A minibinder against a nematode CTLH domain-containing protein

We began with a 63-residue minibinder that laid its first and third helices against a CTLH domain-containing protein from Nematoda. Every structure and outcome here came from computation, and no affinity was measured.

Target sequence: MFRFQLSLERETGVINGKYSDDLLFLRQLILDGQWDNALDFVEPLKSVQDFDFRQFRYLITKYKFFELLCVKLEPGPLHDNDFAVEELVECLKDLEHICPSPEDYRQLCALLTLPKLSDHVDFKNWNPSSARVECFHKRAIIGAI

Starting binder: MDRNEIISYIRQFDDGLLTFDEARAKAIRAIDAYVDAGLVSEDTGDSLIISADVNLERLRAAQ

Predicted structure:
Amino acid sequence: MFRFQLSLERETGVINGKYSDDLLFLRQLILDGQWDNALDFVEPLKSVQDFDFRQFRYLITKYKFFELLCVKLEPGPLHDNDFAVEELVECLKDLEHICPSPEDYRQLCALLTLPKLSDHVDFKNWNPSSARVECFHKRAIIGAI
Amino acid sequence: MDRNEIISYIRQFDDGLLTFDEARAKAIRAIDAYVDAGLVSEDTGDSLIISADVNLERLRAAQ
């Protein structure tokens, strides 16, 4: 049972404001980059009315894909070419089945052939902290709970 | 994934080390190897080839 329903917050309207305990836990998983754990956490909710689990999977997997592309596969201290390549291929296999359209999937594939990610307006100043925050604020993520 | 390999060939075209046709053929060969190994679907391979072509054409047009 969620403490939000029984908390002092019902009467006063404040303490962490607008988020339930489950949403706060999901937020922490996403802000820590624990993409697979975020998927596992919401798995029991896939039967809940008005929850678009496919859209949730798409967003989480897409942001995992972006982080692999921008952090693990770019030159730098976190570079891990062999392992990240295998994870990237698995993300592509998942995304092929859950993308909203074939065009959305083709646009993700196009990023793999882009010689300089810095030439792309969305990735020029990309960083993991802001991307994780952006992901969490998507309607499909907040609406999960 | 061969992203580093694929973009290596596209970069080599941009640097004047490969012709357009050489870079395209090498990129396609790398993508086809992933499809043949069953690592990605044929449709994914086709999408990667189209995107590699778009990036090579963009670089050629900028010259």

The binder's Ile7, Ile10, Arg11 and Asn55 gathered around the target's Thr113 and Pro115. Along its third helix, Leu48 lay against the target's Cys109 and Leu112, while nearby Ser41 and Thr44 hydrogen-bonded to the target's Glu96. Each mutant was made from, and compared with, the best design so far, which I will call the incumbent.

The I6Y mutant's predicted affinity was far lower than the incumbent's. Ile6, in the first helix, had only grazed the target's Thr113, and with tyrosine there, no reliable pose emerged. So faint a contact explains little, though the ring may have disturbed the binder's own packing.

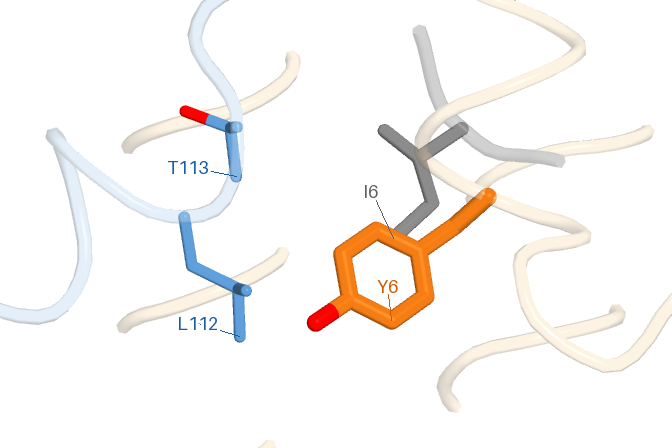
I6Y near the target's Leu112 and Thr113, with the old side chain gray, the new one orange and target residues blue. In every panel, a dashed line is a polar contact in that particular model; some don't hold up in repeat predictions, and the text doesn't count them.

For S51G, the computed verdict was beneficial. Ser51, in the third helix, had rested on the target's Ala110 and Thr113. Glycine gave up that packing but kept the backbone hydrogen bond to Thr113. Elsewhere, the binder's Ser47 reached the target's Arg106, and its Arg3 gained contacts with Leu69 and the Leu112 backbone, although its Tyr34 left Val89. Removing the side chain perhaps let the helix settle more comfortably. This mutant became the incumbent.

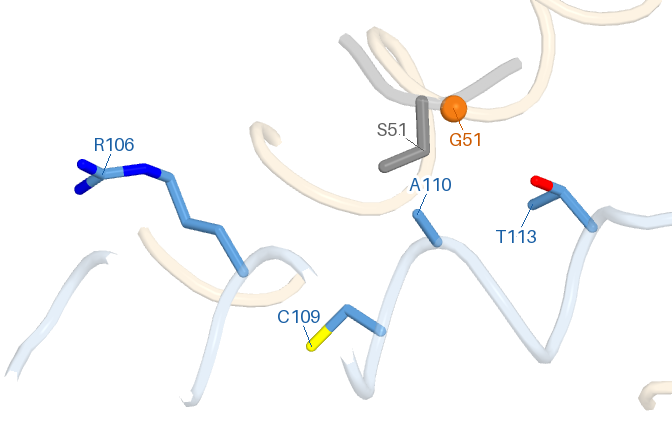
S51G with the target's Arg106, Cys109, Ala110 and Thr113.

Predicted binding after L39M+L48F was far worse than the incumbent's. At loop position 39, methionine brushed the target's Val89 and Lys93 just as leucine had. Phe48 kept the contacts with Cys109 and Leu112 and added the target's Leu92. The ring may have fitted poorly despite touching more, but the two mutations were not separated.

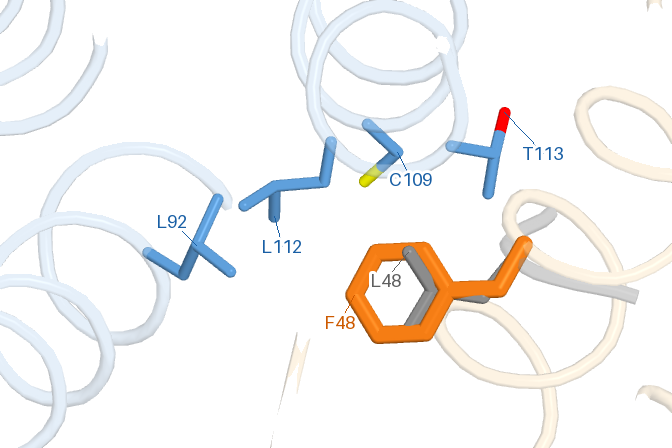
L48F with the target's Leu92, Cys109, Leu112 and Thr113.

We evaluated L48Y+I50T, and the prediction was unfavorable. Tyr48 traded the target's Cys109 and Leu112 for Val85 and Thr113. Position 50, also in the third helix, had lacked a steady partner, but as threonine it met the target's Arg106 and Cys109. The pose shifted, and the binder's Ser41 lost its hydrogen bond to Glu96. Plausibly, the larger residue at 48 pushed the helix out of place.

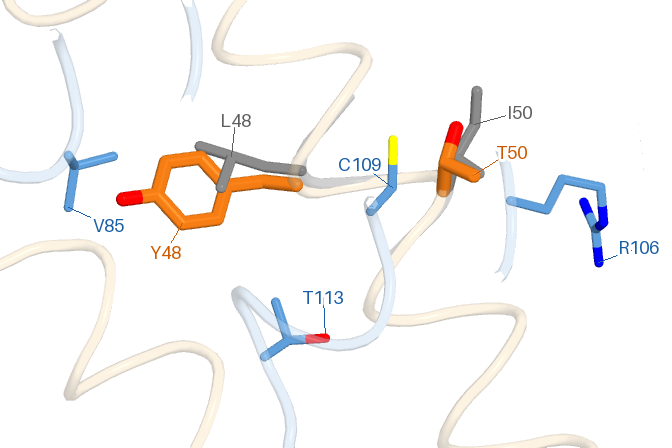
L48Y+I50T with the target's Val85, Arg106, Cys109 and Thr113, the old binder laid onto the new pose.

D2L seemed to hurt predicted binding badly. Asp2, in the binder's opening loop, had scarcely reached the target's Val85, and leucine found no lasting partner. The binder's Met1 also came off the target's Leu112, while small contacts formed elsewhere. These changes hardly account for so large a drop. Aspartate can stabilize the start of a helix, so the cause may have lain within the binder.

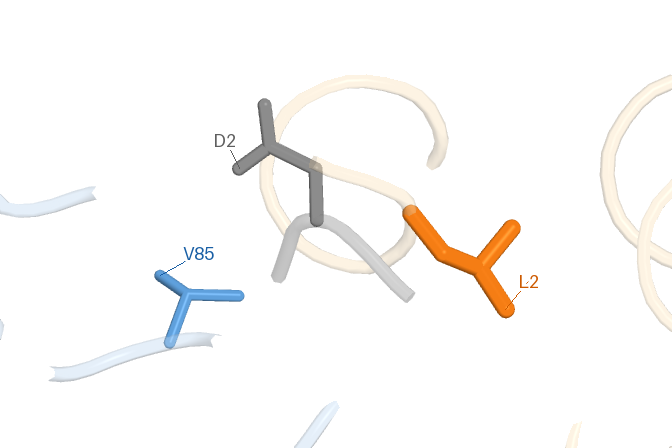
D2L beside the target's Val85.

The N4K mutant's modelled affinity fell below the incumbent's. Asn4, in the same loop, had lightly touched the target's Asn81, whereas lysine held on to nothing. The added charge found no partner, but the contacts offer little further explanation.

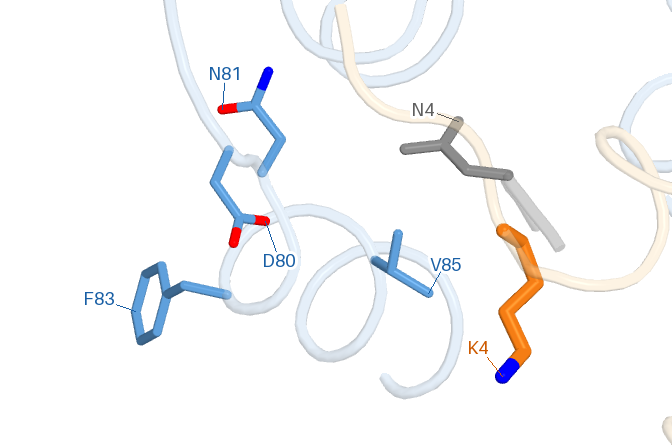
N4K with the target's Asp80, Asn81, Phe83 and Val85.

The computed verdict on R11I was detrimental. From the first helix, Arg11 had both leaned on the target's Pro115 and hydrogen-bonded to its backbone. Isoleucine, shorter and with no side-chain donor, only skimmed that proline. The binder's Ile7 gained packing on Thr113, which apparently could not make up the loss.

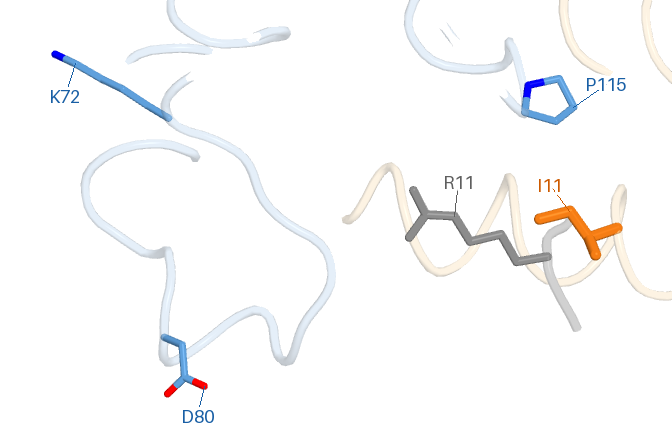
R11I with the target's Lys72, Asp80 and Pro115.

With D2L+N55K, binding was predicted to be far worse, and the model could not place the binder with confidence. Asn55, in the third helix, had hydrogen-bonded to both the side chain and backbone of the target's Thr113 while touching Leu114 and Pro115. Lysine would struggle to copy that compact amide. However, D2L alone had already fared very poorly, so we could not assign the damage to N55K.

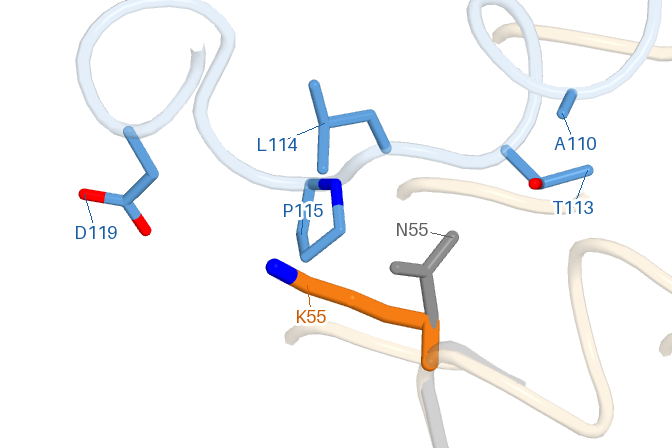
N55K with the target's Ala110, Thr113, Leu114, Pro115 and Asp119, the mutant laid onto the earlier design's pose.

For L48W, the computed call was strongly unfavorable. Leucine had nestled against the target's Cys109 and Leu112, but tryptophan yielded no dependable pose. Here position 48 changed alone, and the result agreed with the phenylalanine and tyrosine mutants. The site probably lacked room for an aromatic ring.

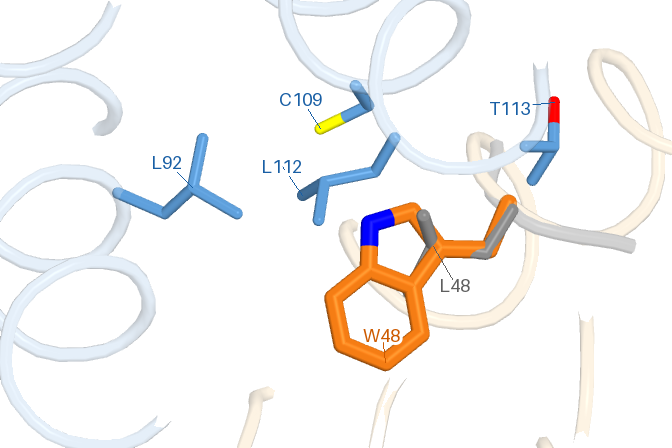
L48W with the target's Leu92, Cys109, Leu112 and Thr113.

M1S+I50T seemed not to matter for predicted binding. The terminal Met1 had lain on the target's Leu92 and Leu112, whereas serine just brushed Asn81. Position 50 had no steady partner before or after. As the pose shifted, the binder's Arg3 let go of Leu69 and Leu112, and its Tyr34 regained Val89. Those N-terminal contacts were apparently replaceable. We kept the incumbent.

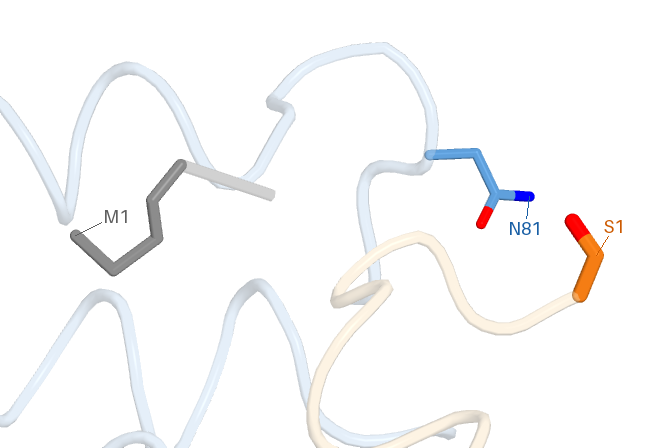
M1S near the target's Asn81, the old binder laid onto the new pose.

The R3M+S41G mutant's expected affinity was far below the incumbent's. Met3 packed against the target's Val85 and Leu112 but lacked arginine's contact with Leu69 and hydrogen bond to the Leu112 backbone. Gly41, in the loop before the third helix, lost serine's hydrogen bond to the target's Glu96. Since Arg3's contacts had just vanished at no clear cost, I suspected S41G more, though neither mutation was tried alone.

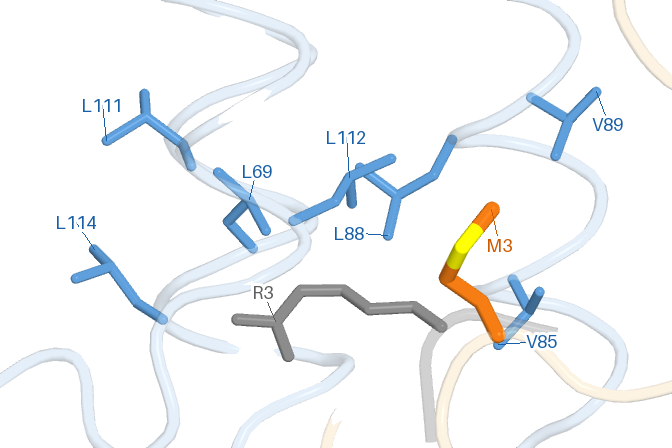
R3M with target residues including Leu69, Val85 and Leu112.

For N4W+I50T, the modelled verdict was beneficial. Where Asn4 had grazed the target's Asn81, Trp4 spread across Leu73, Val85 and Leu112 and hydrogen-bonded to the Leu112 backbone. Tryptophan suits such a patch, offering a broad nonpolar face along with a hydrogen-bond donor. The binder's Ile7 gained packing on Leu112 and Thr113, while its Met1 and Arg3 gave up contacts with Leu112. Thr50 made no steady contact, so Trp4 was the likelier cause, although it was never tested alone. Both mutations passed into the new incumbent.

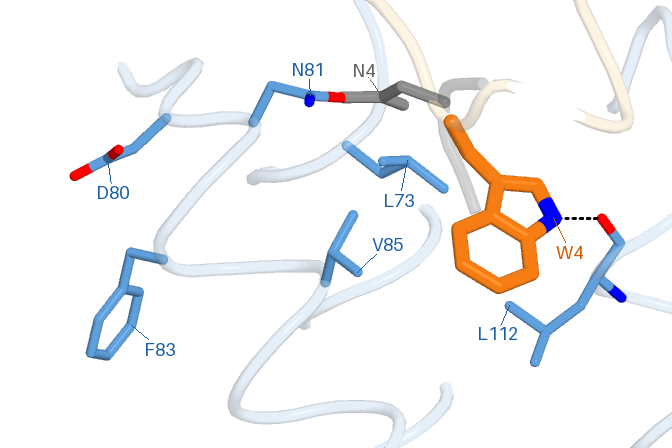
N4W with the target's Leu73, Asp80, Asn81, Phe83, Val85 and Leu112.

Predicted binding after S47V was on par with the incumbent's. Serine and valine both sat against the target's Arg106 and Cys109, and the binder's Tyr34 picked up Val85. This third-helix position seemed to accept either small side chain, and we retained serine.

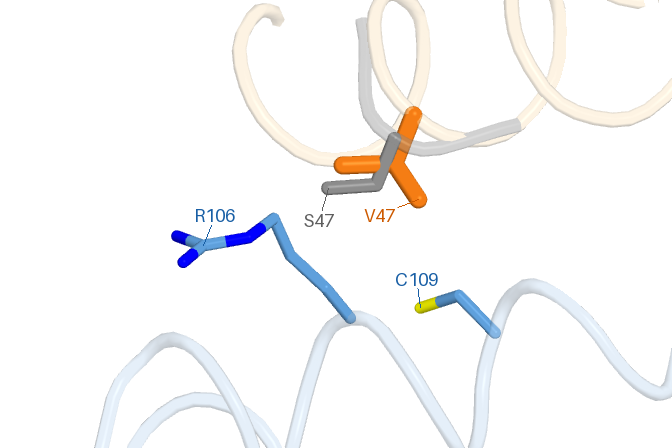
S47V with the target's Arg106 and Cys109.

We evaluated R3G, and the computed call was neutral. With Trp4 in place, Arg3 had been only faintly in touch with the target's Asn81. Glycine skimmed Asn81 and Val85, and the binder's Tyr34 met Val89. The arginine apparently contributed little by this stage, and the incumbent stood.

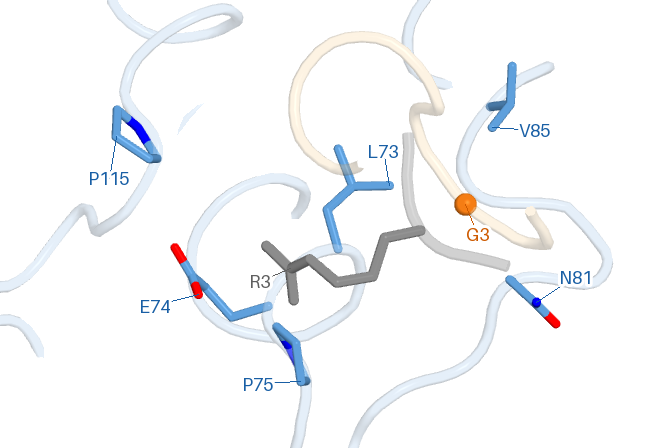
R3G with target residues including Leu73, Asn81 and Val85.

I7K seemed to help predicted binding. Ile7, in the first helix, had packed against the target's Leu112 and Thr113. Lysine preserved that packing and added a salt bridge to Glu74 and a hydrogen bond to the Leu114 backbone. Its hydrocarbon stem presumably stood in for isoleucine while its charged tip reached new partners. This mutant became the incumbent.

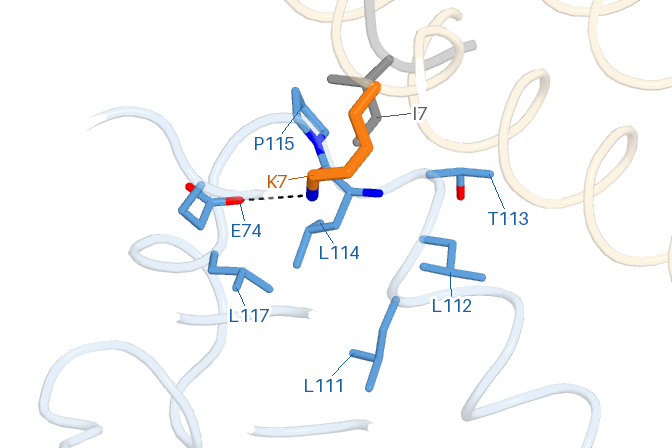
I7K with target residues including Glu74, Leu112, Thr113 and Leu114.

On this new background, the D2L mutant's predicted affinity was far lower than the incumbent's. Asp2 had no steady contact with the target, yet replacing it left no trustworthy pose. Interface contacts could not explain this, which again suggested a role in the binder's own structure.

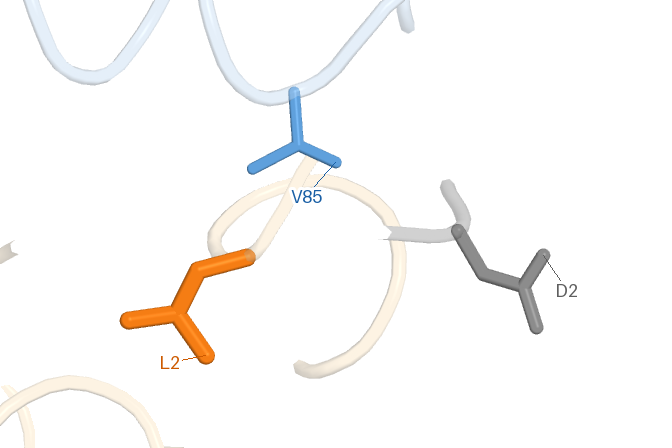
D2L near the target's Val85, the mutant laid onto the earlier design's pose.

The best design overall was therefore N4W+I7K+I50T+S51G. It had a confidently modelled interface and was predicted to bind far better than the starting design.

Final binder: MDRWEIKSYIRQFDDGLLTFDEARAKAIRAIDAYVDAGLVSEDTGDSLITGADVNLERLRAAQ

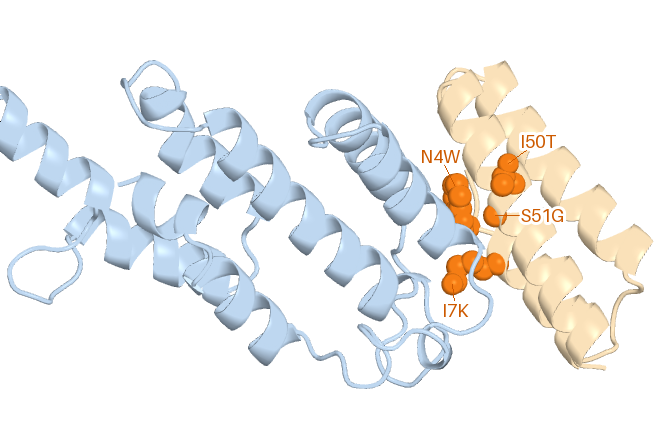
The whole final complex, with the target pale blue, the binder pale orange and side chains that differ from the start as orange spheres.

So what did this target want? The predictions favored a binder that covered the target's Leu112 through Pro115 with both nonpolar packing and hydrogen bonds to the backbone. That meant a large aromatic donor, tryptophan, at binder position 4, lying on the target's Leu73, Val85, Leu88 and Leu112. It also meant long, positive side chains at 7 and 11, with lysine reaching the target's Glu74 and arginine its Pro115 backbone.

Along the binder's third helix, the predictions favored a close fit, with leucine at 48 and glycine at 51. The best design also kept Asn55 on the target's Thr113, and Ser41 and Thr44 on its Glu96, though their individual worth was not isolated. Binder position 47 tolerated valine, and position 3 tolerated glycine once Trp4 was present. The changes to avoid, by these predictions, were aromatic rings at 48, tyrosine at 6, lysine at 4, isoleucine at 11, and leucine in place of Asp2, a residue that mattered even while making almost no contact with the target.